A nanobody against a bacterial ferritin/DPS domain protein

Target, a bacterial ferritin/DPS domain-containing protein: MTDDIDIGVTNHSGEPGPEGEPGRYTLAEFVTLINEDLQNEWTHLQFYLYHASAVTGLHAEEYKEFLTEAAKGELNHVQQFLDCLYGFDFVQPCAGGHPLKTYTRIEDILIEAHTLERQVVANYAKRLEQLKSLDDKVAAAYLEVFYEDQLQDSFEDARHIQRILADVDHRQLRKLNMLDSRK

Starting nanobody (VHH): QVQLQESGGGLVQAGGSLRLSCAASERLSNILDMGWFRQAPGREREFLAQIIIVIGKAYYAESVKDRTTISRDNAKNTVYLEMNNLNADDTGIYFCAAGRLDDEFSYDEFDYWGQGTQVTVSS

Folding the sequences together gives this model.
Amino acid sequence: MTDDIDIGVTNHSGEPGPEGEPGRYTLAEFVTLINEDLQNEWTHLQFYLYHASAVTGLHAEEYKEFLTEAAKGELNHVQQFLDCLYGFDFVQPCAGGHPLKTYTRIEDILIEAHTLERQVVANYAKRLEQLKSLDDKVAAAYLEVFYEDQLQDSFEDARHIQRILADVDHRQLRKLNMLDSRK
Amino acid sequence: QVQLQESGGGLVQAGGSLRLSCAASERLSNILDMGWFRQAPGREREFLAQIIIVIGKAYYAESVKDRTTISRDNAKNTVYLEMNNLNADDTGIYFCAAGRLDDEFSYDEFDYWGQGTQVTVSS
Repeated sequence: MTDDIDIGVTNHSGEPGPEGEPGRYTLAEFVTLINEDLQNEWTHLQFYLYHASAVTGLHAEEYKEFLTEAAKGELNHVQQFLDCLYGFDFVQPCAGGHPLKTYTRIEDILIEAHTLERQVVANYAKRLEQLKSLDDKVAAAYLEVFYEDQLQDSFEDARHIQRILADVDHRQLRKLNMLDSRK
Repeated sequence: QVQLQESGGGLVQAGGSLRLSCAASERLSNILDMGWFRQAPGREREFLAQIIIVIGKAYYAESVKDRTTISRDNAKNTVYLEMNNLNADDTGIYFCAAGRLDDEFSYDEFDYWGQGTQVTVSS
């Protein structure tokens, strides 16, 4: 048996039970989800750091400063996820993120950043719901606080990006206002 | 598809208080966040308050934070806005809004909006 840490189950309850019962998670299965979240945090760190150097144009220094501070925030999140995972023995924490999509325009960078932060917030809200089905109550209590803090931080980041996007829109309104329609 | 219904509007005397309700058509556990906005005649829609449903954390516009409270009642699928010490500038249409827990996000803050409820503050 070469893949002993392979839980092999996605969204599966993990608890063999009667028909129609709600899903359950073992601690080992949930730790795998935490590791996936760590990988996303690495990706976000890389996203912000890369684009802090790539941004150019009239207001580039303001945007570089913002993206650099966002990268520092993600570095802190990466460290917190690593510390969390090393508190368990089930998986080796991932050491890097996914390949990046890259952009040249500040508007595109900020739109993607906002999307990423909102997706993280939604994902961590799902983790909090999933923790209600974790069979290890002591771990669930710890992880609930951990994920609440992570969720709040990302939500505040998304709010901050939204305010910056509004400012970018005002500065570039003549170029984009008539063609920037979403449905 | 989340439907939102505001209630509790109407005529309020200056110095009085406002309590609005926003009932959602589905469980709040399917909603990421909800917020309250208002729009006075001839003005842009203004953010007032926002709550993250799963953790109960609230955020407020600086202009109203000292006199405003947003809260939730998961059993009733309802979010509330309370605002004290009203004045004429608080007159307008108050809107409830909600964001989905899952799905593609636009860069707009909220996907679903109620029809609004009129609040009029008399002197």

The site lay on a helical surface of the target, with nonpolar V121, A122, A125, L128, L151 and F155 among charged residues such as R118, K126, E156 and R159. Residues are numbered sequentially along each chain, not by an antibody scheme. All structures and binding outcomes here came from prediction, not measurement. Each step was compared with the parent, the best design up to then.

Step 1 made I55R and D108W in the binder. I55, in CDR2, had rested against target E148 and L151, while D108, in CDR3, had only grazed Q162. The variant showed a large loss in predicted affinity, and the parent was retained. No reliable pose emerged, so the damage could not be traced to either the new charge or the bulky tryptophan.

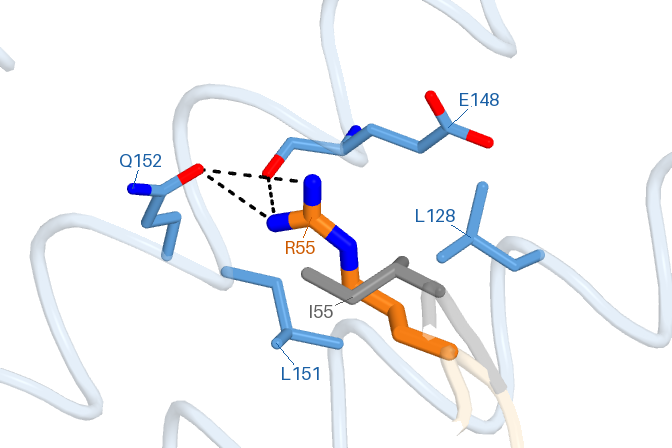
I55R near target L128, E148, L151 and Q152, with the old side chain gray, the new one orange and target residues blue. The close-ups each come from a single predicted structure, whose polar contacts are dashed; the description keeps to bonds found in a majority of the models.

Step 2 combined N30K and Y107L. N30, in CDR1, had no stable contact. Y107, in CDR3, had leaned on target L165 and hydrogen-bonded to D169 and, through its backbone, Q162. The pair was predicted to improve binding and was carried forward. L107 kept the backbone bond but settled against I111, a plausible hydrophobic match for leucine. K30 stayed off the target, though an indirect contribution remained possible.

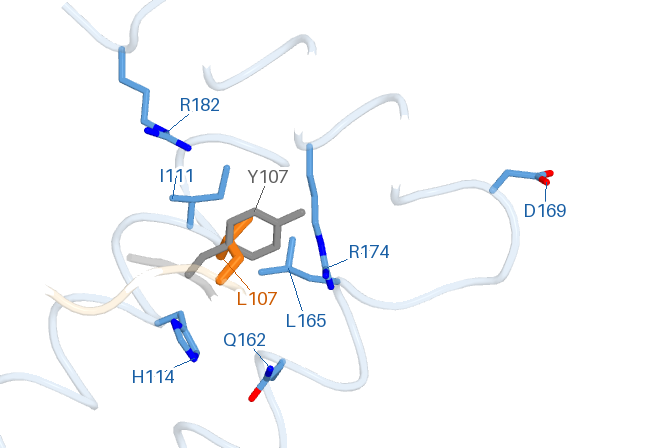
Y107L with target I111, H114, Q162, L165 and D169 among the residues drawn.

Step 3 tried I52F and D108S. I52, in CDR2, had sat against target L151 and F155, and D108 had brushed Q162. The computed verdict on binding was much worse, and both were dropped. The variant had no dependable pose. A phenyl ring may have crowded the space that isoleucine filled, but D108S could also have mattered.

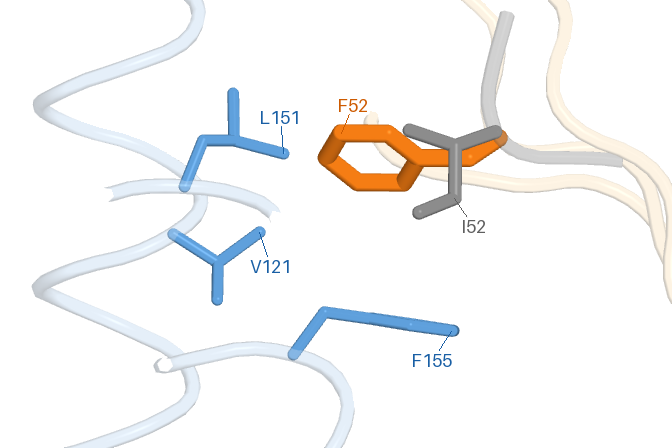
I52F beside target V121, L151 and F155.

Step 4 introduced K57R and D102R. K57, in CDR2, had lain against target Q152, and D102, in CDR3, had formed a salt bridge with K126. Predicted affinity fell, so the parent stayed. The pose shifted, with R57 hydrogen-bonding to Q152 and R102 merely skimming D3 and A122. Reversing the charge opposite K126 removed the salt bridge and probably outweighed the new bond.

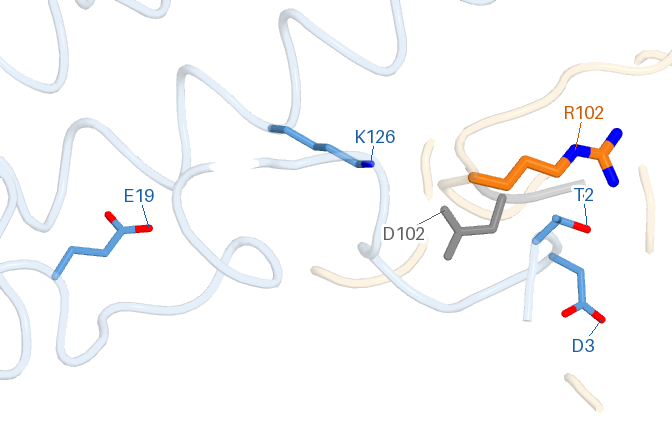
D102R with target T2, D3, E19 and K126.

Step 5 made G99A and F105P in CDR3. G99 had no lasting contact, while F105 had covered target R118, Q119 and A122. Together they improved modelled binding, giving a new parent. P105 still lay on R118 and Q119, A99 lightly touched R118, and binder L32 now reached A122. Both substitutions restrict backbone motion, so they may have steadied the loop, while the smaller proline perhaps allowed a closer fit.

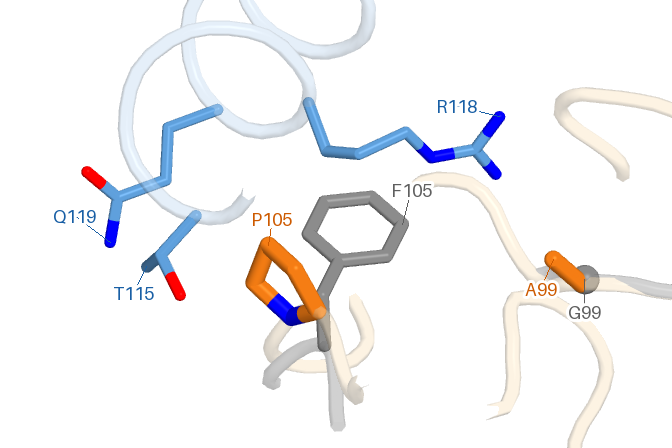
F105P and G99A near target T115, R118 and Q119, with the earlier binder laid onto the variant's pose.

Step 6 paired L32R with Q50N. L32, in CDR1, had nestled against target V121 and A122. Q50, in CDR2, had contacted F155 and hydrogen-bonded to R159. The predicted verdict was far weaker binding, and neither was kept. No pose could be trusted. Arginine would bring charge to a nonpolar patch near target R118, and the shorter asparagine might fall short of R159.

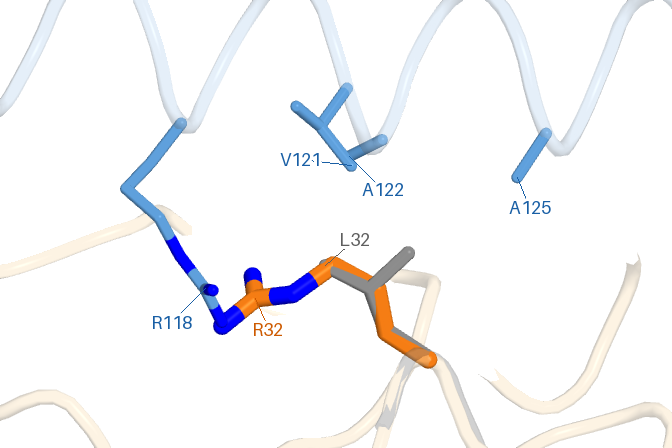
L32R near target R118, V121, A122 and A125, with the variant laid onto the parent's pose.

Step 7 tested Y59H and S106T. Y59, in CDR2, had spanned target F155, E156 and R159 and hydrogen-bonded to E156. S106, in CDR3, had just reached H114. Computed affinity dropped sharply, leaving the parent in place. H59 held only F155, and T106 brushed H114 and R118. The salt bridge from binder D33 to R118 also vanished, as did the contacts of L32 with A122 and L101 with K126. Histidine probably lacked tyrosine's reach, and the loosening may have spread.

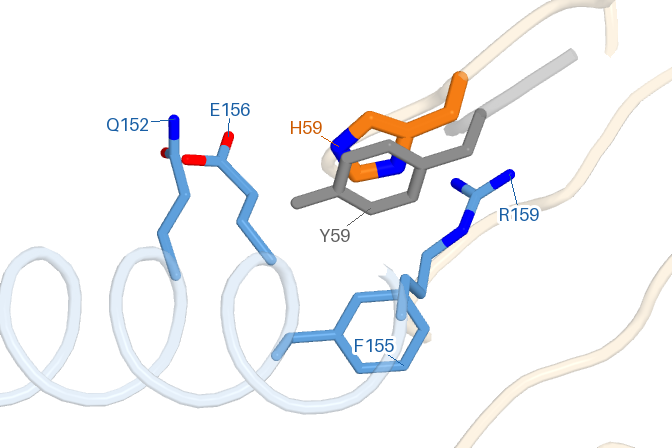
Y59H beside target Q152, F155, E156 and R159.

Step 8 brought L101I and E109G into CDR3. L101 had rested on target A122 and K126, while E109 had only glancing contact with H114, R118 and Q162. The substitutions were predicted to strengthen binding, and this variant became the parent. I101 added A125 to its neighbors, and the G109 backbone hydrogen-bonded to R118. The branched isoleucine may have fitted the alanine-rich surface better, and glycine may have let the backbone turn toward the arginine. Their shares were not separated.

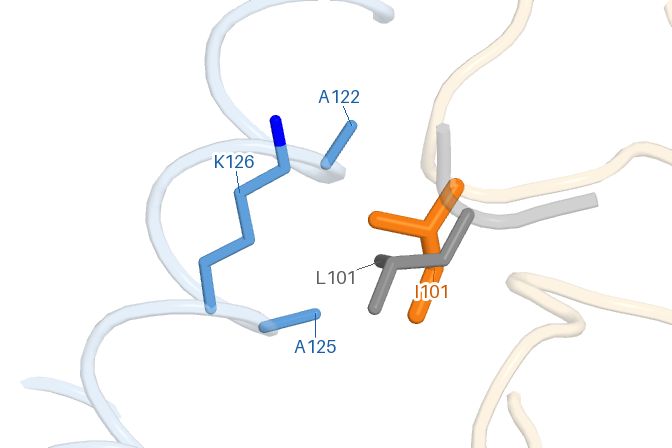
L101I with target A122, A125 and K126.

Step 9 made D33Y and P105L. D33, in CDR1, had formed the salt bridge with target R118 and touched F155. P105 had lain across T115, R118 and Q119. Binding was judged much worse in the prediction, and the pair was discarded. Y33 still contacted both partners, but a hydrogen bond replaced the salt bridge. L105 held only R118, although binder I55 picked up L151. Losing the charge pair, proline's fit or both probably explained the decline.

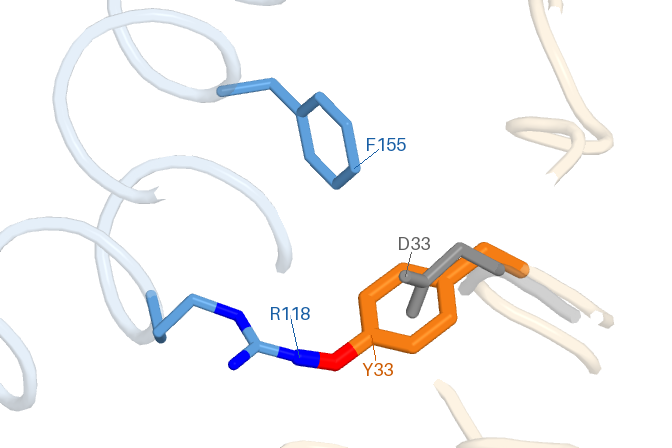
D33Y next to target R118 and F155.

Step 10 combined V54W and Y59R in CDR2. V54 had sat against target A125 and L128, and Y59 against F155, E156 and R159. The binder lost much of its predicted affinity, so the parent stood. Its placement was uncertain. Tryptophan may have been too large for valine's spot, and arginine would have faced like-charged R159 without an aromatic ring for F155.

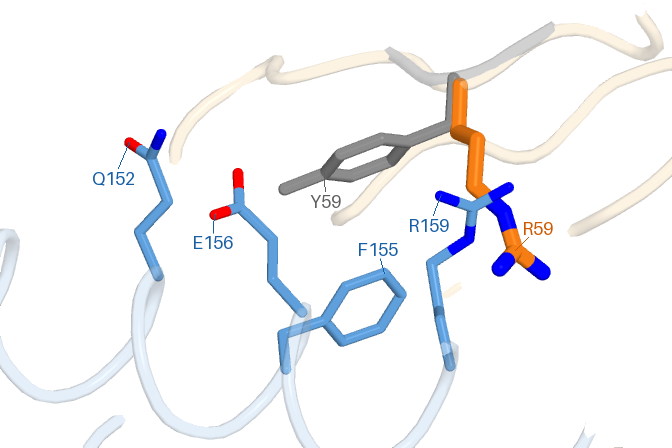
Y59R near target Q152, F155, E156 and R159, with the variant laid onto the parent's pose.

Step 11 tried L32V and Y59M, at the positions facing target V121 and A122, and F155, E156 and R159, respectively. These were computed to worsen binding greatly and were not kept. V32 preserved leucine's contacts, while M59 retained F155 and R159 but lost E156. Binder F47 came against R159, but I101 left A122 and L107 lost its backbone bond to Q162. As with histidine, the absence of tyrosine's bond to E156 was a likely cause.

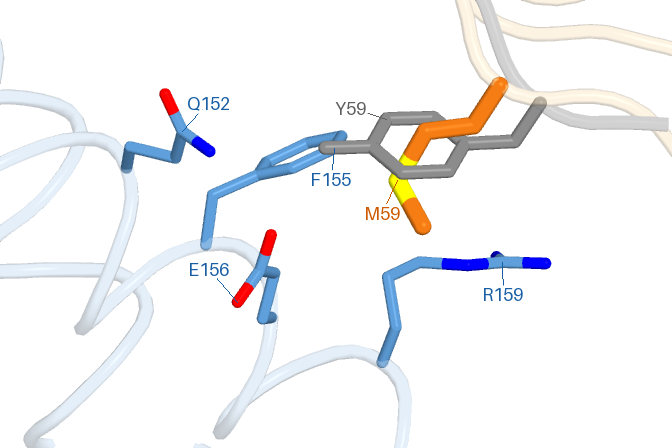
Y59M with target Q152, F155, E156 and R159.

Step 12 introduced L32F and A99S. L32 had contacted target V121 and A122, and A99 had grazed R118. The modelled verdict was a large drop in binding, and the parent remained. No convincing pose was found. Phenylalanine may have been too bulky against the helix, though the serine could not be cleared of blame.

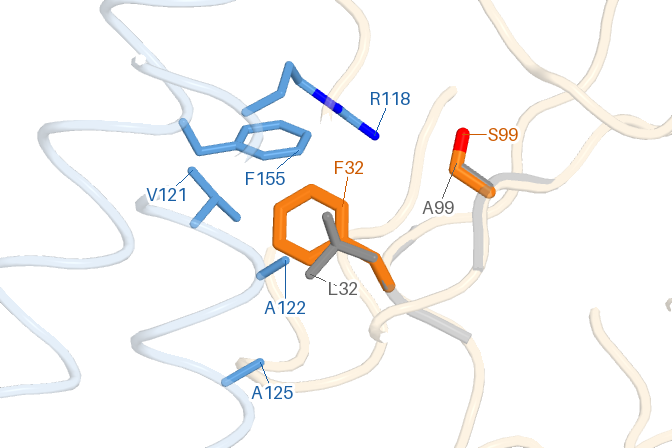
L32F and A99S near target R118, V121, A122, A125 and F155, with the variant laid onto the parent's pose.

Step 13 joined L32E with I52F. The old side chains had met nonpolar target residues, L32 at V121 and A122, and I52 at L151 and F155. Predicted affinity fell far below the parent's, and both were rejected. Again the pose was unresolved. Burying a carboxylate would be costly, and I52F had now accompanied a steep decline with different partners, suggesting little room for a ring.

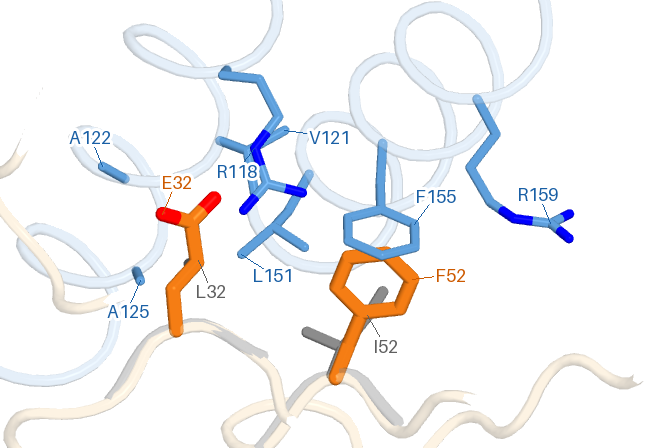
L32E and I52F near target R118, V121, A122, A125, L151, F155 and R159, with the variant laid onto the parent's pose.

Step 14 made P105F and L107Y, restoring the starting residues. P105 had touched target T115, R118 and Q119, while L107 had contacted I111 and bonded through its backbone to Q162. The reversal was predicted to weaken binding greatly and was set aside. F105 lay on R118 and A122. Y107 regained L165 and D169 and made a backbone bond to H114, but lost I111 and Q162. This supported the proline and leucine as a pair, probably because they seated the loop better.

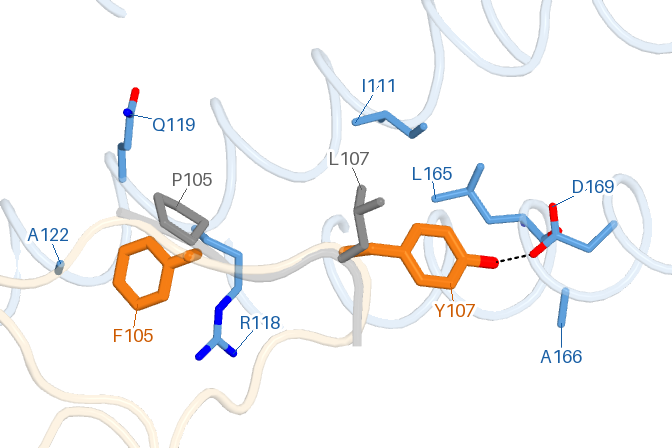
L107Y and P105F with target I111, R118, Q119, A122, L165, A166 and D169.

Step 15 tested Q50D and K57N. Q50 had touched target F155 and hydrogen-bonded to R159, and K57 had rested on Q152. The predicted verdict on binding was far worse, and the parent was kept. D50 hardly reached F155 or R159 despite its complementary charge. N57 hydrogen-bonded to Q152, and I101 lost A122. As with asparagine earlier, the side chain at 50 was probably too short.

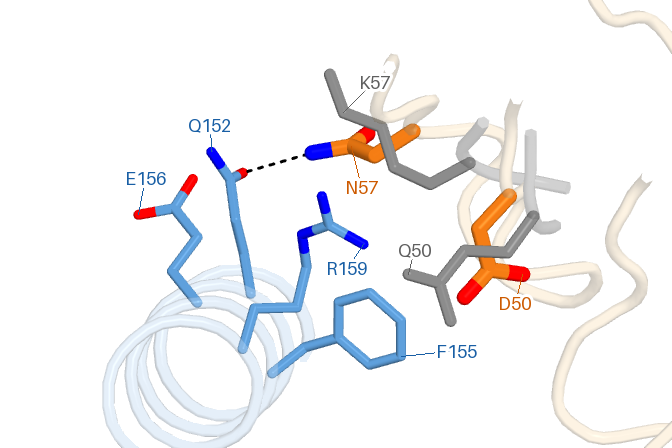
Q50D and K57N beside target Q152, F155, E156 and R159.

The best design was the one from step 8, carrying N30K, G99A, L101I, F105P, Y107L and E109G. It was predicted to bind far better than the start, with a confidently modelled interface.

Final nanobody: QVQLQESGGGLVQAGGSLRLSCAASERLSKILDMGWFRQAPGREREFLAQIIIVIGKAYYAESVKDRTTISRDNAKNTVYLEMNNLNADDTGIYFCAAARIDDEPSLDGFDYWGQGTQVTVSS

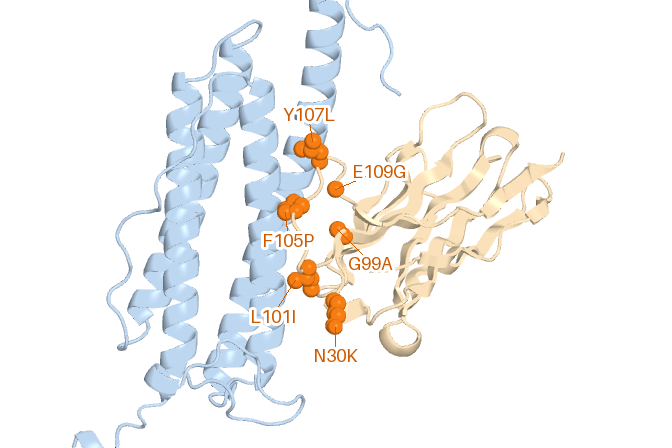
The whole final complex, with the target pale blue, the binder pale orange and side chains that differ from the start as orange spheres.

Since substitutions came in pairs, preferences at single positions remain inferences. The predictions favored moderate aliphatic side chains on the target's nonpolar patch: binder L32 on V121 and A122, I52 on L151 and F155, V54 on A125 and L128, and I101 on A122 and A125. Around these they favored acids at 33 and 102 opposite R118 and K126, a glutamine at 50 long enough to reach R159, and a tyrosine at 59 that covered F155 and bonded to E156. In CDR3 they favored compact residues, with P105 on T115, R118 and Q119, L107 on I111, and backbone bonds from 107 and 108 to Q162 and from G109 to R118. They disfavored variants that put rings or charges on the nonpolar patch, removed either salt bridge, shortened Q50, replaced Y59 or returned aromatics to both 105 and 107.